The target is a BrnT family toxin from Hyphomicrobiales.

Its sequence is: MRSPRFTWDPAKNRLNLAKHGIAFEDVVSMFDGPRAERQDDRFDYGEIRNVAIGLANGHETTVIYTVNDDGQIRIISAWRSIEG

The starting nanobody, numbered sequentially along the chain, is: QVQLQESGGGLVQAGGSLRLSCAASERIDRFFAIGWFRQGPGKEREFAAAISFILDRTYYADSVKGRFTISRDNDKNTVYLQMNSLKPDDTAVYYCAALDLGSGYSPLEEEGYAYWGQGTQVTVSS

Modelled complex:
Amino acid sequence: MRSPRFTWDPAKNRLNLAKHGIAFEDVVSMFDGPRAERQDDRFDYGEIRNVAIGLANGHETTVIYTVNDDGQIRIISAWRSIEG
Amino acid sequence: QVQLQESGGGLVQAGGSLRLSCAASERIDRFFAIGWFRQGPGKEREFAAAISFILDRTYYADSVKGRFTISRDNDKNTVYLQMNSLKPDDTAVYYCAALDLGSGYSPLEEEGYAYWGQGTQVTVSS
């Protein structure tokens, strides 16, 4: 049985959907395309956190994630640019 | 610790312009974003504008979009807020704040900002 490529906390997913209108299921496609990325090199959160900006379903999306010891991408939060 | 210092506030006639500066004690591109928040008389503090240092993405409240422009100068560790076509409703104390990389908060979310300046008063007279 293979481990899924992506994982997340279901409670954080529900919170992110309520706050930002984005479910983590809808962001995974961003990781198959071009994106700008940066690791956090300033603070120790007990894990290394990454920021990525790319397209998810045709919309610019920012994702905070980490990579666990199994190589899975764990999504922490996600949001889209606000258009005025 | 990170220190932020606003400057450039003052009294201006409606229709006028001001440029606010937010000088940081560290490299600004170490943060995910720097934002401006404002608090008008008798009002809750509200988001005005932010710049993310990933691809220089900018964010504006609807009330300021098209009139305010946020920019940065990394060599001076400074973020600017150019405020044009000012209205009496723009009267507020303006605060700059910095958002940590990887905090899990968007640049629009005040509660994610860990470092705050003391504020600078902008007063727009009619």

Every structure and binding effect here comes from computation rather than experiment.

## Mutant 1: L101I and Y105F

We begin in the binder's CDR3, where Leu101 rests against the target's Arg38, Asp40 and Val51, and Tyr105 grazes Lys19 and Trp79. Swapping both is predicted to improve binding greatly, and this mutant becomes the incumbent. Ile101 keeps the same partners, Phe105 remains peripheral, and CDR2 shifts toward the target's C-terminal tail. The branched isoleucine may fit better, but we cannot divide the credit between the swaps.

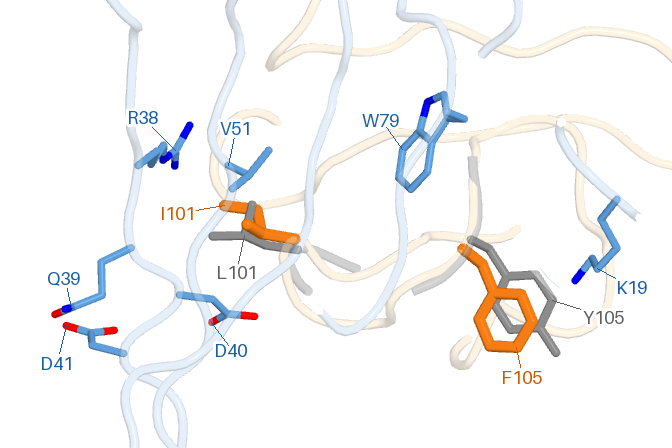
L101I and Y105F near the target's Lys19, Arg38, Asp40, Val51 and Trp79, with old side chains gray, new ones orange and target residues blue. Throughout, dashed lines are the polar contacts of just the one model drawn; the description keeps to bonds found in a majority of the models.

## Mutant 2: I101N and G104W

The binder's Ile101 lies against target Arg38, Asp40 and Val51, while Gly104 makes a backbone hydrogen bond to target Ser77. With both swaps, predicted binding is sharply reduced. No reliable arrangement of the complex emerges. Lost hydrophobic packing, crowding by tryptophan, or both could be responsible.

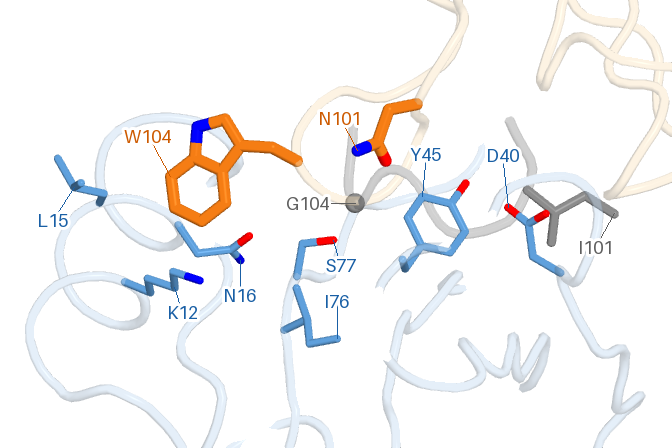
I101N and G104W near the target's Asp40, Tyr45, Ile76 and Ser77.

## Mutant 3: Y59R

In CDR2, Tyr59 hydrogen-bonds to the backbone of target Ser81 and leans on Glu83 and Gly84. The swap is predicted to be harmful. Arginine retains only the Glu83 contact, suggesting that a flat ring suits this tail better than a flexible chain, even one of complementary charge.

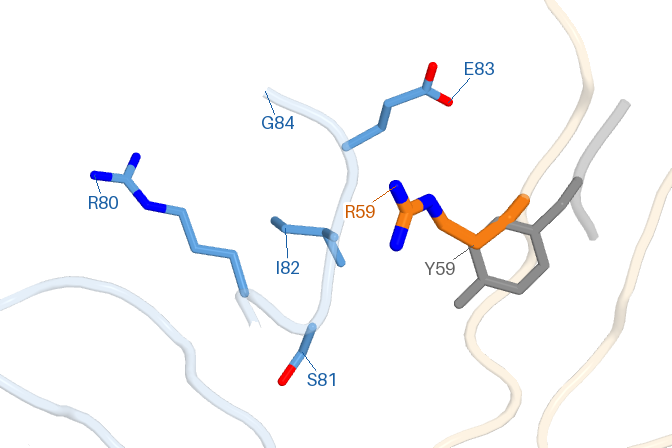
Y59R beside the target's Ser81, Glu83 and Gly84.

## Mutant 4: P107K

Back in CDR3, Pro107 touches the target's Gly84. The lysine mutant is a much poorer predicted binder. Its placement on the target is uncertain, perhaps because proline's rigid ring helps hold the loop in shape.

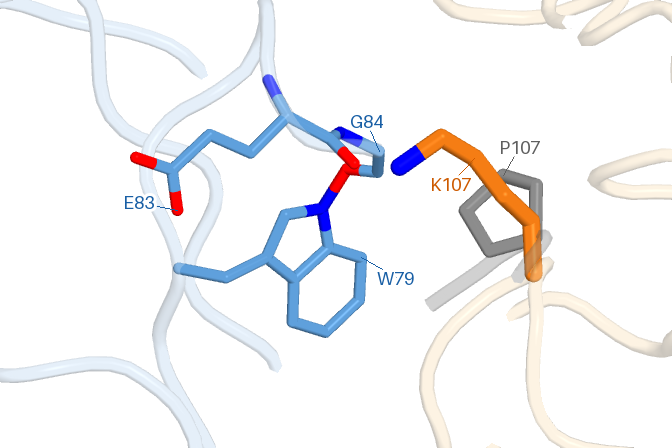
P107K, laid onto the earlier design's pose, near the target's Trp79, Glu83 and Gly84.

## Mutant 5: S106F

Next door, the binder's Ser106 sits against target Trp79 and Gly84. Phenylalanine here is predicted to impair binding severely. There is no trustworthy pose to inspect, but a wholly nonpolar ring may be ill suited to a spot beside exposed target backbone.

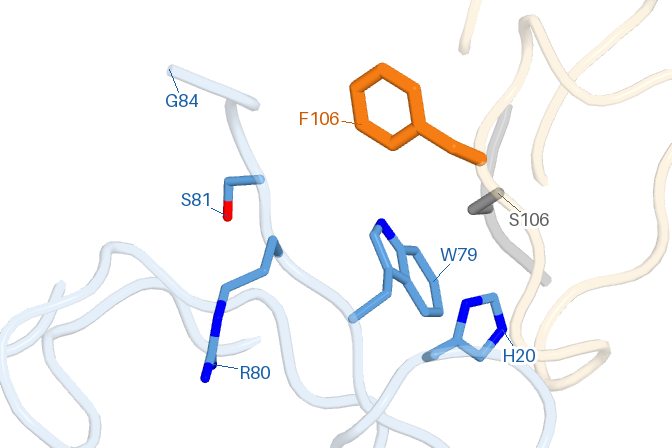
S106F near the target's His20, Trp79, Ser81 and Gly84.

## Mutant 6: I54V

Ile54, in CDR2, packs against the target's Arg38. Shortening it to valine leaves predicted binding essentially unchanged, so the incumbent stays. Valine only brushes target Arg38, Val51 and Ile53, which suggests that isoleucine's extra carbon contributes little.

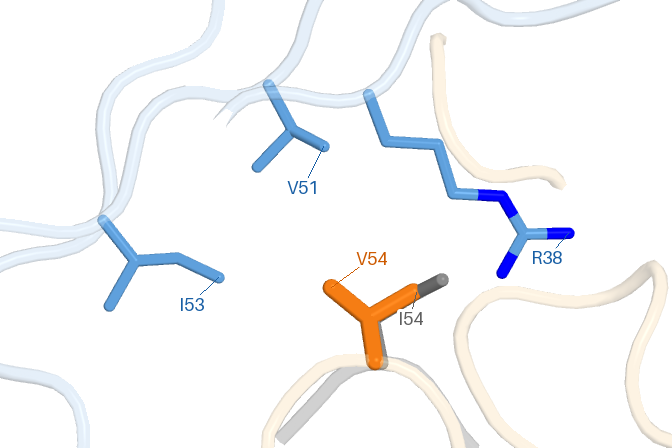
I54V beside the target's Arg38, Val51 and Ile53.

## Mutant 7: G102L

The backbone of CDR3's Gly102 hydrogen-bonds to target Asp40 and Arg49. With leucine there, the nanobody is predicted to bind far more weakly. It has no well-defined docking position. Such a close backbone approach probably leaves no room for a large side chain.

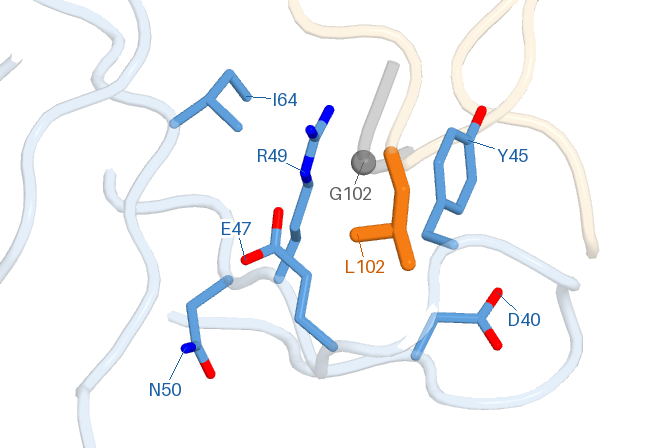
G102L near the target's Asp40, Tyr45, Arg49 and Ile64.

## Mutant 8: G102L and F105G

Now the same swap at Gly102, the partner of target Asp40 and Arg49, is paired with removing the ring of Phe105, which skims target Lys19, Ser77 and Trp79. The pair is predicted to be very harmful, and again the pose is unresolved. G102L alone does comparable damage, so we learn little about position 105.

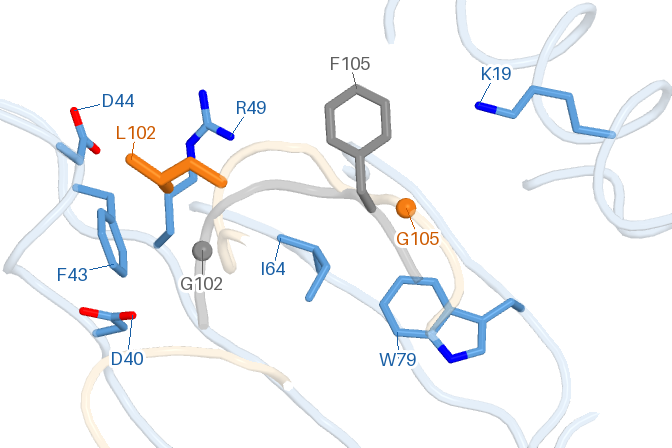
G102L and F105G near the target's Lys19, Asp40, Arg49 and Trp79.

## Mutant 9: L108H and E109G

Further along CDR3, Leu108 lightly touches target Glu83, and Glu109 forms a salt bridge with Lys19 on a target helix. Predicted binding is greatly reduced by these swaps. The complex cannot be placed with confidence. Losing the charge pair is a plausible cause, though neither swap is tested alone.

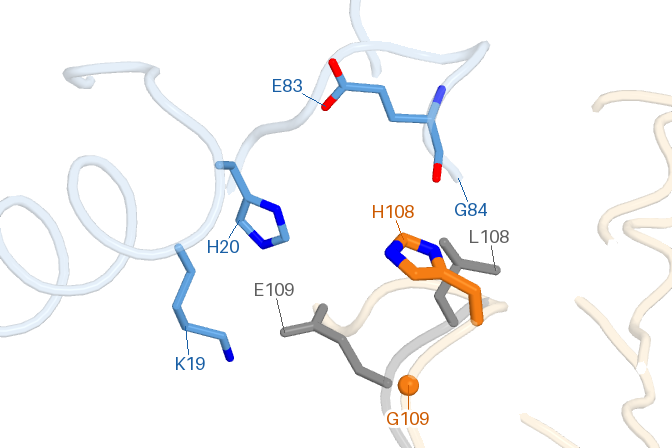
L108H and E109G, laid onto the earlier design's pose, near the target's Lys19, His20, Glu83 and Gly84.

## Mutant 10: S106H

We return to the binder's Ser106, which contacts target Trp79 and Gly84. The histidine mutant is a better predicted binder and becomes the incumbent. His106 packs against Trp79 and Glu83 and hydrogen-bonds to the Glu83 backbone. Meanwhile, the binder's Arg57 trades its salt bridge with target Glu60 for hydrogen bonds to the backbone of Ile82, Glu83 and Gly84. Unlike phenylalanine, histidine offers both a ring and polar atoms, which may explain the difference.

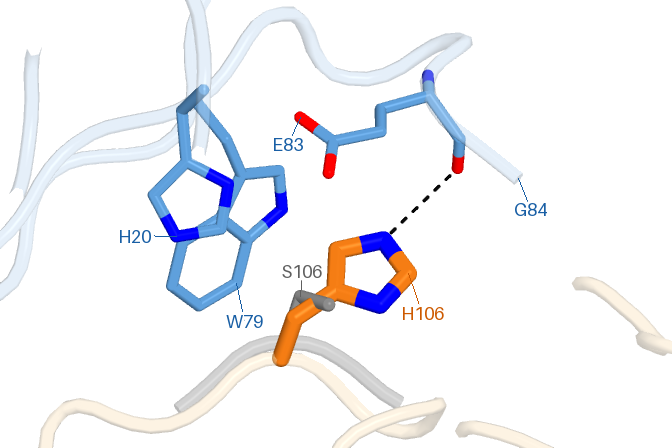
S106H beside the target's His20, Trp79, Glu83 and Gly84.

## Mutant 11: I54L

In the incumbent, Ile54 contacts target Arg38 and Val51. Its isomer leucine is predicted to impair binding greatly. Leu54 leaves Arg38 and spreads over target Ala36, Glu37, Val51, Ala52 and Ile53, while the binder's Arg57 loses its hold on Ser81 and Ile82. Since valine is tolerated, branching close to the backbone may be what keeps CDR2 seated.

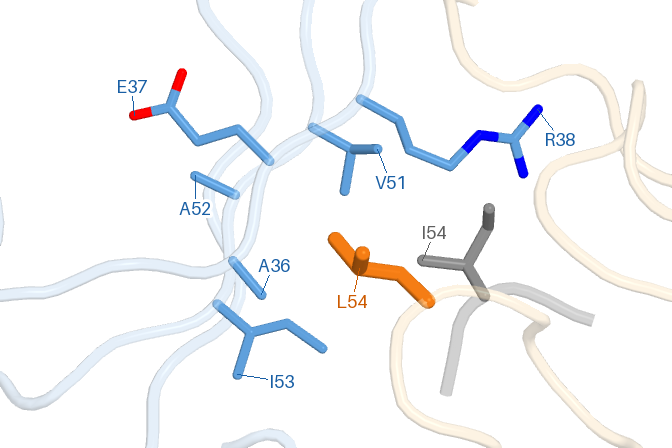
I54L among the target's Ala36, Glu37, Arg38, Val51, Ala52 and Ile53.

## Mutant 12: D100P

Asp100, in CDR3, forms a salt bridge with target Arg42 but also lies near the negatively charged Asp40 and Asp44. Proline is predicted to be helpful, giving us a new incumbent. Pro100 packs on target Phe43, as the binder's Ala114 now does too. The backbones of Ile101 and Gly102 gain hydrogen bonds to target Asp40 and Tyr45, respectively. Relieving repulsion and stiffening the loop probably outweigh the lost salt bridge.

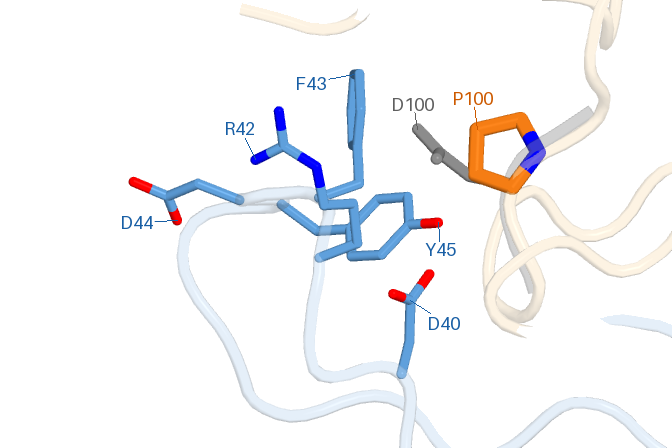
D100P beside the target's Asp40, Arg42, Phe43, Asp44 and Tyr45.

## Mutant 13: S103R

The binder's Ser103 makes a backbone hydrogen bond to target Tyr45. This mutant is predicted to bind much more weakly. Arginine keeps that bond and adds packing against Tyr45, so the contacts do not explain the loss. A positive charge near target Arg49 is one possibility.

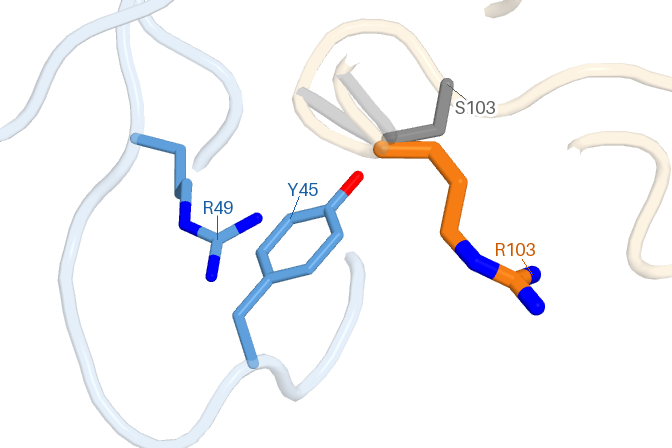
S103R near the target's Tyr45 and Arg49.

## Mutant 14: G104A

Gly104 joins CDR3 to the target's Ser77 strand through a backbone hydrogen bond. Adding a methyl group is predicted to be very harmful. The bond survives, leaving no obvious culprit among the contacts. Together with the tryptophan-containing mutant, this suggests the position needs glycine's small size or backbone freedom.

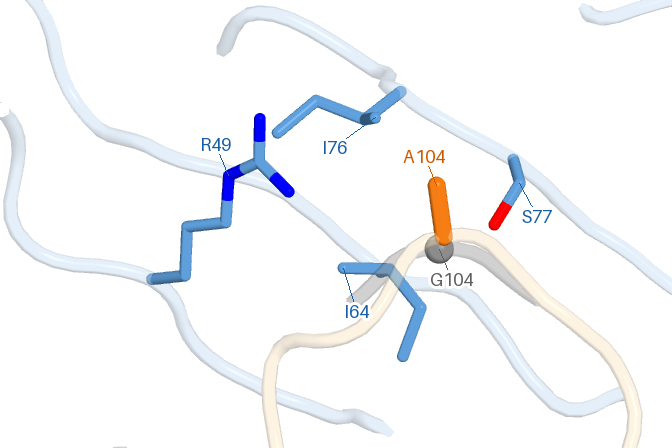
G104A near the target's Arg49, Ile64, Ile76 and Ser77.

## Mutant 15: D29E

In CDR1, Asp29 hydrogen-bonds through its backbone to target Arg38. Glutamate is predicted to be harmless but offers no clear gain, so we keep the incumbent. The bond persists, and side-chain length seems to matter little.

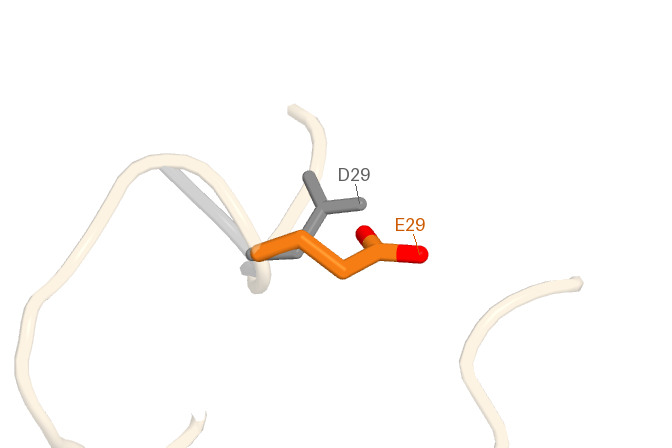
D29E, with no target residue close enough to be drawn.

## Mutant 16: F32Y and L55F

Phe32 in CDR1 rests on target Thr62 and Trp79, and Leu55 in CDR2 on target Ile53. Enlarging both yields a far poorer predicted binder, with no dependable binding geometry. Either the added hydroxyl or the new ring could crowd this largely hydrophobic face of the target's strands.

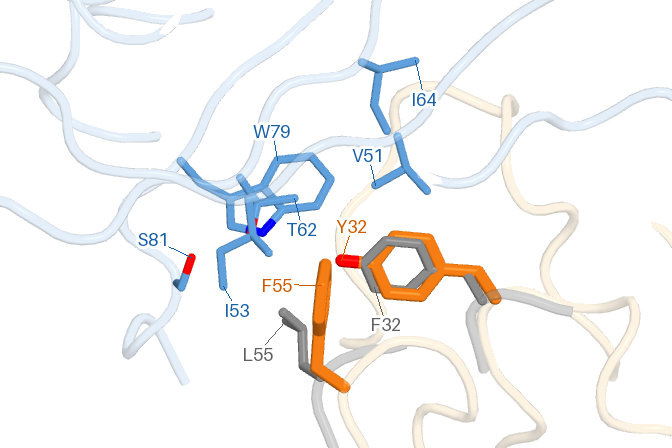
F32Y and L55F near the target's Val51, Ile53, Thr62 and Trp79.

## Mutant 17: D29G

This time the binder's Asp29, bonded through its backbone to target Arg38, loses its side chain altogether. Predicted binding is reduced. The hydrogen bond remains, so direct contacts give no explanation. Because glutamate is tolerated, the cost may come from lost negative charge or a floppier CDR1.

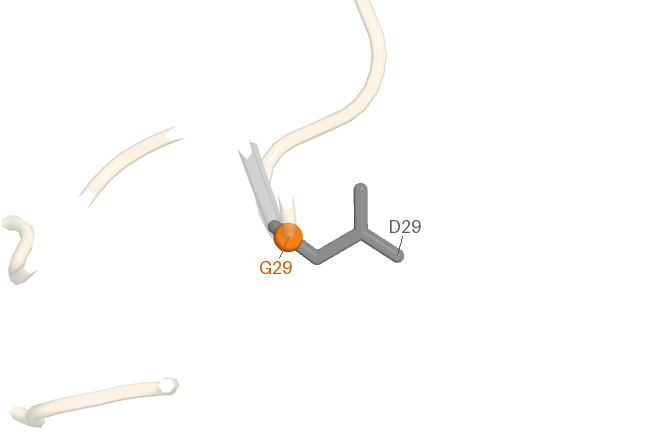
D29G, with no target residue near enough to be shown.

## Mutant 18: A114G

Near the end of CDR3, Ala114 touches the target's Phe43. With glycine, predicted binding is about the same, and the incumbent stands. The contact disappears, but the binder's Pro100 and Tyr115 probably cover that ring well enough.

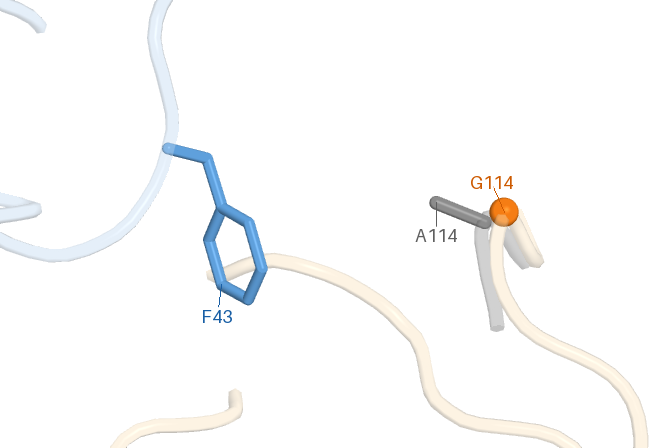
A114G beside the target's Phe43.

## The overall design

The best design carries L101I, Y105F, S106H and D100P. It is predicted to bind far more tightly than the starting nanobody, with a confidently modelled interface.

Its sequence is: QVQLQESGGGLVQAGGSLRLSCAASERIDRFFAIGWFRQGPGKEREFAAAISFILDRTYYADSVKGRFTISRDNDKNTVYLQMNSLKPDDTAVYYCAALPIGSGFHPLEEEGYAYWGQGTQVTVSS

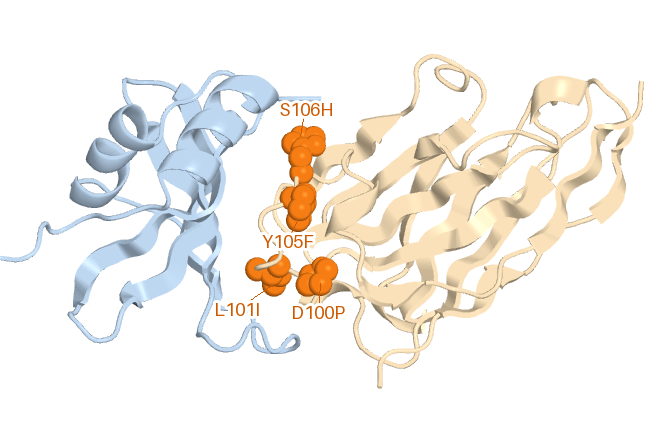
The final complex, with the target pale blue, the binder pale orange and the side chains that differ from the start as orange spheres.

## What this target wants

The predictions favor a CDR3 whose backbone lies close against the target, hydrogen-bonding to Asp40, Tyr45, Arg49 and Ser77. That goes with glycine at binder positions 102 and 104 and a small serine at 103. Just before them, they favor proline over aspartate at 100, facing target Phe43, and a hydrophobic isoleucine at 101, against target Val51.

Around the target's Trp79 and tail, the preferred binder residues are a polar ring, histidine, at 106, proline at 107 and tyrosine at 59, with Arg57 bonding to the tail's backbone. Isoleucine or valine suits binder position 54, and an acidic residue suits 29. The binder's Phe32, Leu55 and Glu109, the partner of target Lys19, look worth keeping, though they are changed only in paired swaps.

The predictions argue against added bulk at binder positions 102 to 104, phenylalanine at 106, leucine at 54, glycine at 29, arginine at 59 and lysine at 107. Extra contacts do not by themselves improve predicted binding, and shape and backbone fit appear to matter more.